Designing a nanobody against a VOC family protein from Ignavibacteria

The surface this nanobody covers is made mostly of beta strands, with flanking loops, and mixes greasy, polar and charged side chains. It belongs to a VOC family protein from Ignavibacteria, and the sequence may represent just one domain.

Target: MKNIKLLTSDSFEEVVAWYSKELGEFDVDHQEKGSQALWSKETDDGIFQAATITTIFAPAGKVAIILVKGKTGR

Starting nanobody (VHH, 116 residues): EVQLVESGGGLVQAGGSLRLFCAASGFTSGDYYDAWLRQAPGKRREWVALINYEGDTLYADSVKDRFTISRDNAKNTVSLQMNSLKPEDTAIYFCARFGAGVPILWGQGTQVTVSS

Co-folded model of the target and the binder:
């Protein structure tokens, strides 16, 4: 599995709404420096998946979407 | 190739402080993120803090203003300063490194236990 970074001009709210339909509820937080939405899941067989949607790591006018998937290791 | 090793965990009283370290044994080419995550008993692993290749930081709301992620490129380490610790901060803390086209790398985890 690969890690993906995407940039979009869609609004933070639109992006969160879209990914929530696919993944479920995100933990959303609005801070002075920007907005973030965090979601993660770990399967019973040790696969970790995470999605981060944020304006904080993005250029002005953009939203960054960071998708991560991999084994947790033990 | 590159391995991450956490250290600095332990038992601490509520209100206390602890500093975690994550040492990378090798070089990661390209732009990458370093992160701390934690897993409390019976719960899923959750984000705690991230730092991008430019040094910008992002924190979970539950730890904002109490925890600080930082990176020391000379020592190839990432640290997590944890202040004003609460019992709900009790967890195994993992460091992670990842980037575009770079699979996520995990450390083995270090236990932090905060007693009341």
């Amino acid at each position: 599995m690969k890690n993906i970074k995407l940039l979009t001009s869609d609004s933070f709210e639109e992006v969160v709404a879209w990914y929530s339909k696919e993944l479920g509820e995100f933990d959303v937080d609005h801070q002075e420096k920007g907005s973030q939405a965090l979601w993660s899941k770990e399967t019973d067989d040790g696969i970790f998946q995470a999605a981060t949607i944020t304006t904080i790591f993005a250029p002005a006018g953009k939203v960054a979407i960071i998708l991560v998937k991999g084994k947790t290791g033990r | 190739e590159v391995q991450l090793v956490e250290s600095g965990g332990g038992l601490v009283q509520a209100g206390g402080s602890l500093r975690l370290f994550c040492a990378a044994s090798g070089f990661t080419s390209g732009d990458y993120y370093d992160a701390w995550l934690r897993q409390a008993p019976g719960k899923r692993r959750e984000w705690v803090a991230l730092i991008n290749y430019e040094g910008d930081t992002l924190y979970a709301d539950s730890v904002k203003d109490r925890f600080t992620i930082s990176r020391d490129n000379a020592k190839n380490t990432v640290s997590l300063q944890m202040n004003s610790l609460k019992p709900e901060d009790t967890a195994i803390y993992f460091c992670a490194r990842f980037g575009a086209g770079v699979p996520i790398l995990w450390g083995q985890g270090t236990q932090v236990t905060v007693s009341s």

All structures and binding changes here are computer predictions, not measurements. Numbering runs sequentially along each chain, with no antibody scheme. Each mutant is built on and compared with the incumbent, the best design so far.

1. Claim: G101D is a better predicted binder than the starting design. Agree or disagree? Result: agree, and it becomes the incumbent. The starting nanobody has no reliable placement on the target. D101, in its CDR3, makes no consistent contact, so contacts don't explain the gain. Replacing a flexible glycine may help organize the loop.

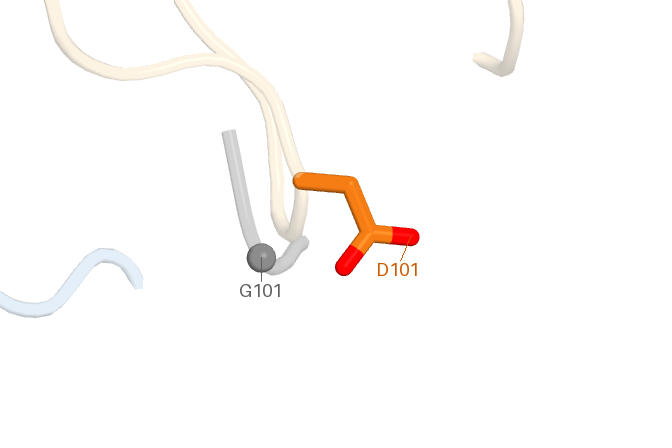
G101D, with no target residue near enough to draw; close-ups show old side chains in gray, new ones in orange and target residues in blue. Only one of the repeated predictions is pictured each time, with dashes for its possible hydrogen bonds; the text goes by what most predictions agree on, which may be fewer bonds.

2. If we introduce T57E/L58Y/Y59L/F98T, should we expect the binder to improve? Result: no, expect a steep decline. In the incumbent's CDR2, T57 grazes the target, L58 rests against target Q36, L38, T54 and F57, and the backbone of Y59 hydrogen-bonds to target Q36. F98, in CDR3, leans on target V68. The mutant cannot be placed reliably. Disturbed hydrophobic packing is plausible, but no single substitution can be blamed.

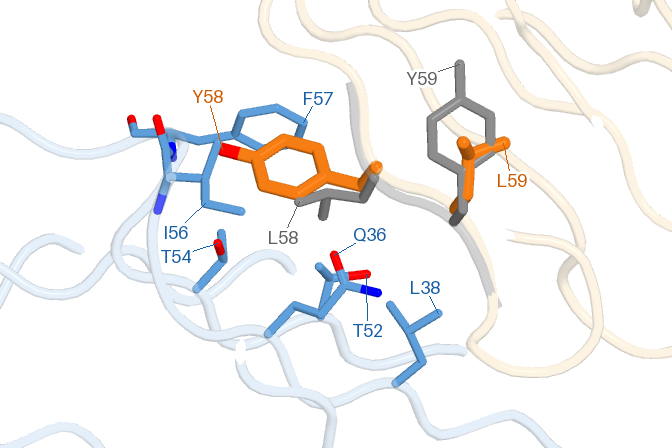
L58Y and Y59L, laid onto the earlier design's pose, near target Q36, L38, T54 and F57.

3. How does Y33D/D56R/L58Q/A100V stack up against the incumbent on predicted binding? Result: far behind it. Y33 in CDR1 and D56 and L58 in CDR2 all lie against target F57. Y33 also reaches target I66, while A100 in CDR3 only brushes target N3. The mutant has no dependable binding position, perhaps because polar groups replace a ring and a leucine over a greasy patch.

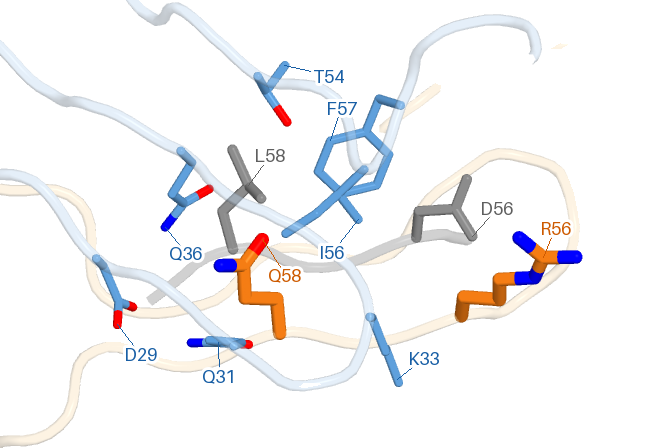
L58Q and D56R near target Q36, T54, I56 and F57.

4. Claim: G99A improves predicted binding. Agree or disagree? Result: disagree; it is modelled to bind worse. The backbone of G99, in CDR3, hydrogen-bonds to target N3, and with alanine the model no longer settles on a placement. The added methyl may sit awkwardly in this version of the loop.

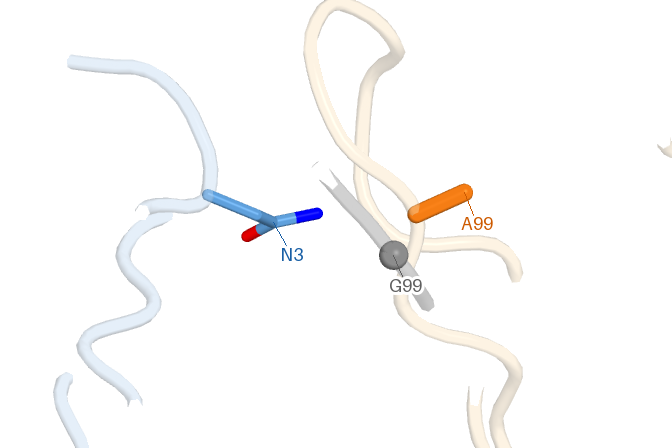
G99A beside target N3.

5. Should we expect L50M/T57W to improve the binder? Result: yes, improvement expected, and both CDR2 substitutions are kept. L50 touches target F57, and the longer, flexible M50 reaches target T52 as well. T57 only skims target K33, I56 and F57, whereas W57 hydrogen-bonds to K33 through its backbone. The binder's Y33 also gains a hydrogen bond to target K5. A snugger CDR2 may be the reason, though the credit can't be divided.

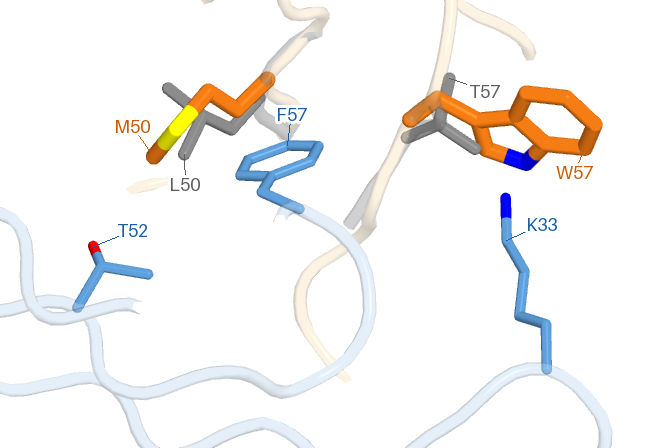
T57W and L50M with target K33, T52 and F57.

6. How does V102E compare with the incumbent on predicted binding? Result: behind it. This CDR3 position keeps its backbone hydrogen bond to target N3, so the glutamate adds a charge without finding a new partner. Over in CDR2, W57 loses its bond to target K33, which hints at a shift in how the nanobody sits.

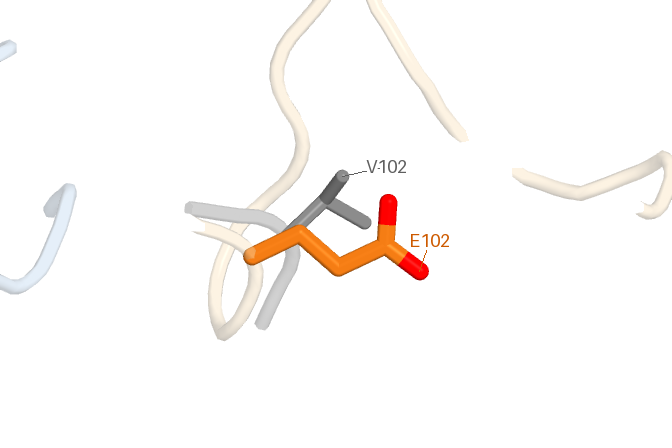
V102E, with no target residue close enough to draw.

7. Claim: Y59L is predicted to bind better than the incumbent. Agree or disagree? Result: agree, and it is carried forward. Tyrosine and leucine make the same backbone hydrogen bond to target Q36, while the neighboring L58 regains contact with target L38. The smaller side chain may let CDR2 settle closer. Evidently a substitution from a losing group, here mutant 2, can help alone in a new setting.

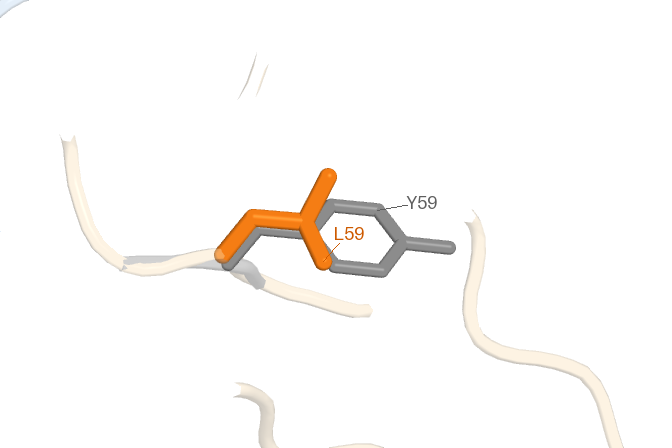
Y59L, with no target residue within drawing range.

8. If we introduce I51N/N52G/W57Y/L105F, should we expect a gain? Result: no, expect a decline. In CDR2, position 51 skims target F57 either way, but G52 largely gives up the contact N52 makes with that ring. Y57 still lies against target K33, without W57's backbone bond. In CDR3, F105 loses leucine's faint touch on target R74. The binder's F98 gains target I66, but its L58 leaves target L38 and T54. Together, this suggests a loosened CDR2.

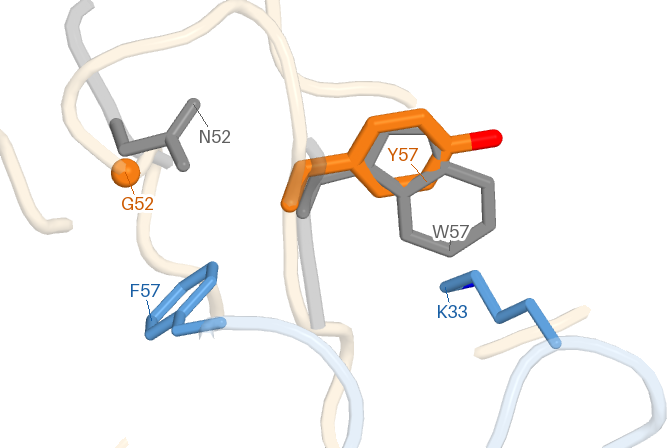
W57Y and N52G with target K33 and F57.

9. Where does P103L stand against the incumbent on predicted binding? Result: far behind it. In CDR3, proline just brushes target N3, and leucine brushes target M1 and N3. Such light contacts don't explain so large a drop.

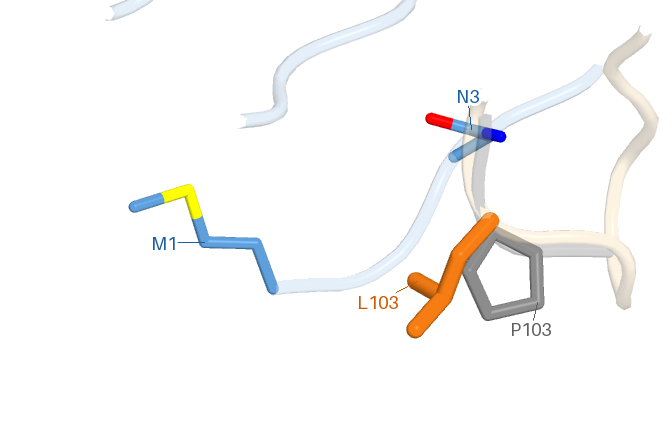
P103L near target M1 and N3.

10. Claim: D56Y/L59V is the better predicted binder. Agree or disagree? Result: disagree; it is computed to bind worse. Both CDR2 positions keep their roles, with Y56 against target F57 and the V59 backbone bonded to target Q36. Framework K64 even gains contact with target Q31. The contacts leave the decline unexplained.

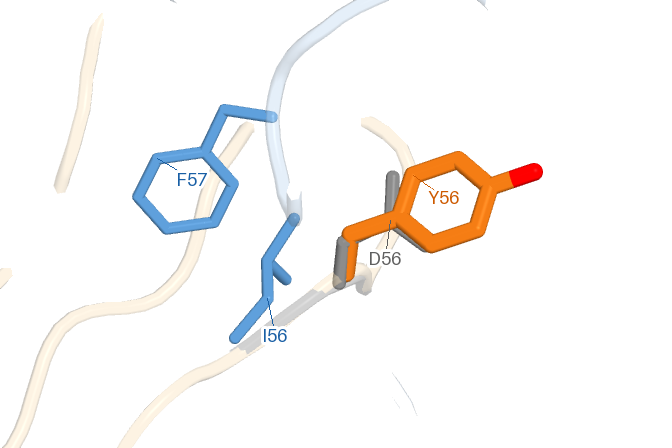
D56Y beside target I56 and F57.

11. If we introduce L58I, should we expect improvement? Result: no, expect no meaningful change, so the incumbent stays. Isoleucine keeps leucine's contacts with target Q36, L38, T54 and F57 and adds target I56. This CDR2 site seems content with either branched hydrophobic shape.

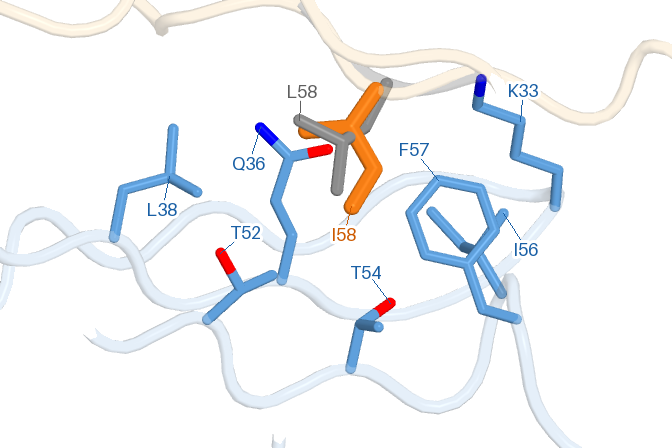
L58I among target Q36, L38, T54, I56 and F57.

12. How does F98L stack up on predicted binding? Result: far behind the incumbent. Leucine still meets target V68, and the binder's Y33 gains packing against target K5. However, framework W47 loses target F48, and CDR3's I104 loses target F48 and G70. The broad phenylalanine ring may brace the surrounding interface in a way leucine cannot.

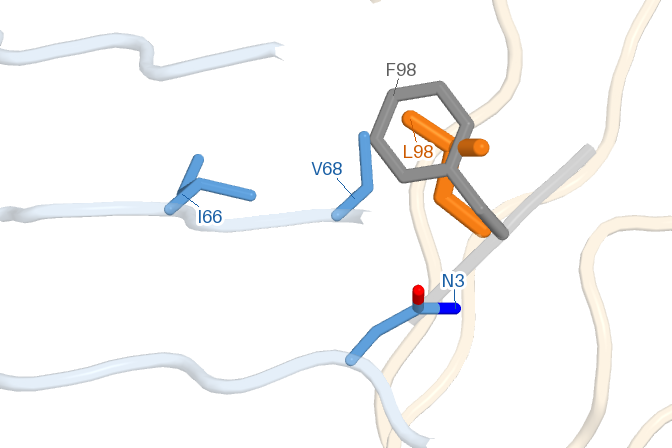
F98L near target N3, I66 and V68.

13. Claim: I104S strengthens predicted binding. Agree or disagree? Result: disagree; it is modelled as much weaker. I104 covers target F48, V68 and G70, and serine trades that for a hydrogen bond to target N3. The binder's R45 and L59 gain backbone bonds to target S40 and Q31, respectively. Meanwhile its W47 leaves target F48, L58 leaves target L38, and W106 loses its bond to the backbone of target K71. New polar contacts apparently can't repay the lost hydrophobic cover.

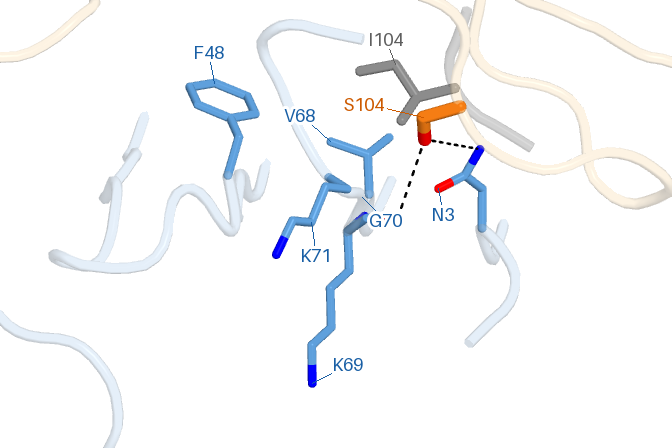
I104S with target N3, F48, V68 and G70.

14. Should we expect L58I/G99A/A100I/V102E to improve the binder? Result: yes, a large improvement is expected, and all four are kept. I58 holds target Q36, L38 and F57 but drops T54. In CDR3, A99 retains the backbone bond to target N3, I100 presses against target K5 where alanine hardly reached, and E102 adds a backbone-to-backbone bond with N3. In CDR1, D31 gains a salt bridge to K5 and Y33 nestles against that lysine. The binder's W47 bonds to the backbone of target W39 and leaves target F48, while I104 leaves F48 and G70. G99A and V102E each hurt alone in earlier incumbents and L58I was neutral, so context seems to matter. A100I is never tested alone and can't be given the credit.

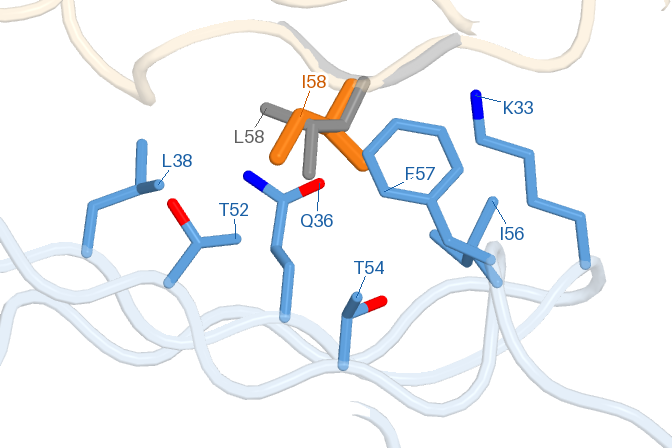
L58I with target Q36, L38, T54 and F57.

15. How does P103Y compare with the incumbent on predicted binding? Result: roughly level, and it is not kept. The backbone bond to target N3 survives, and the ring adds contact with target M1 and K2 to no clear benefit. Proline is evidently dispensable in this CDR3, despite leucine's poor showing in the earlier one.

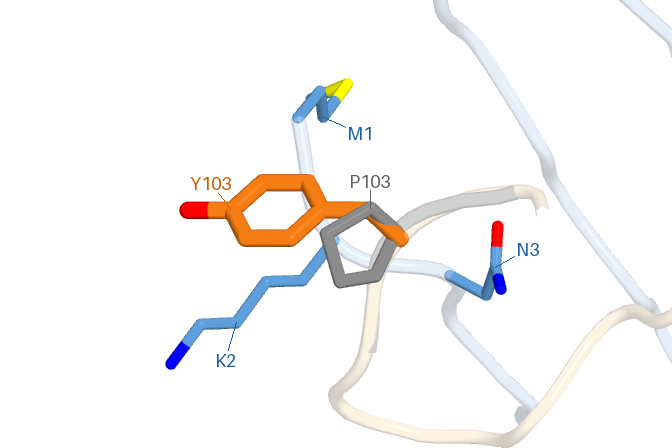
P103Y near target M1, K2 and N3.

16. Claim: Y33F/M50S beats the incumbent on predicted binding. Agree or disagree? Result: disagree; it is computed to be far worse. Y33 hydrogen-bonds to target K5 and lies against target K5, F57 and I66, while M50 covers target T52, F57 and I66. The mutant cannot be docked with confidence. Phenylalanine lacks the bonding hydroxyl and serine lacks methionine's greasy reach, so either loss could be responsible.

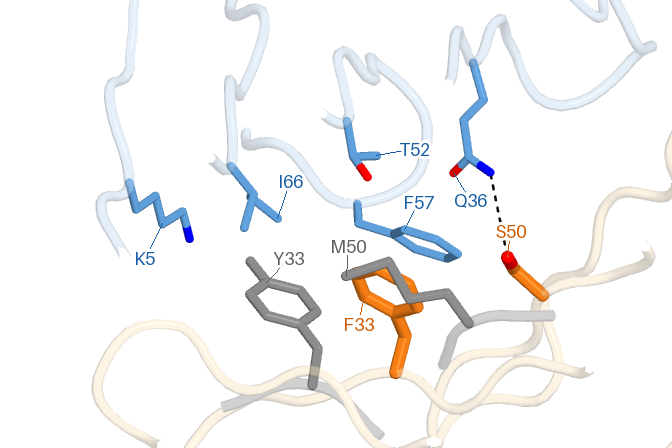
Y33F and M50S with target K5, T52, F57 and I66.

The best design overall is mutant 14, carrying L50M/T57W/L58I/Y59L/G99A/A100I/G101D/V102E. It is predicted to bind far better than the start, with a confidently modelled interface.

Final design: EVQLVESGGGLVQAGGSLRLFCAASGFTSGDYYDAWLRQAPGKRREWVAMINYEGDWILADSVKDRFTISRDNAKNTVSLQMNSLKPEDTAIYFCARFAIDEPILWGQGTQVTVSS

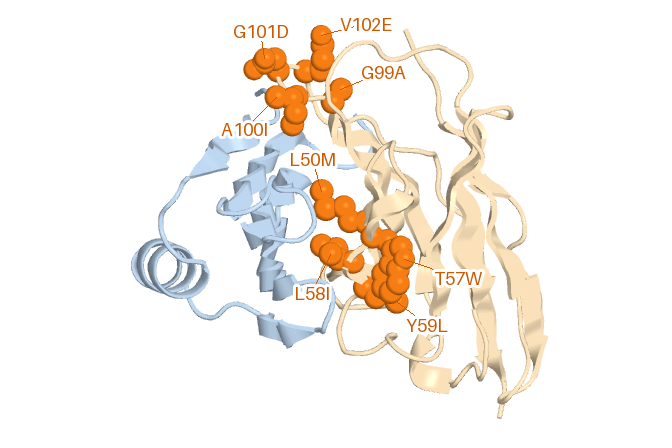
The final complex, with the target pale blue, the binder pale orange and side chains that differ from the start as orange spheres.

What does this target want? The predictions favor hydrophobic cover on its strands. Around target F57, I66 and L38, that means the binder's Y33, a long greasy side chain such as M50, and leucine or isoleucine at 58. Target V68 is best met by aromatic F98 and hydrophobic I104, while framework L37, R45 and W106 lie against target F48.

Polar contacts surround this cover. Target K5 takes a salt bridge from D31, a hydrogen bond from Y33 and packing from I100, and target D29 pairs with framework K64. Target N3 bonds to the CDR3 backbone, and target K33 and Q36 to the backbones of W57 and L59, so side chains there probably matter largely through loop shape.

The predictions argue against shrinking binder positions 98 or 104 and, less directly, against polar replacements at 33, 50 or 58. They give no reason to add contacts for their own sake, or to discard a substitution after testing it in only one setting.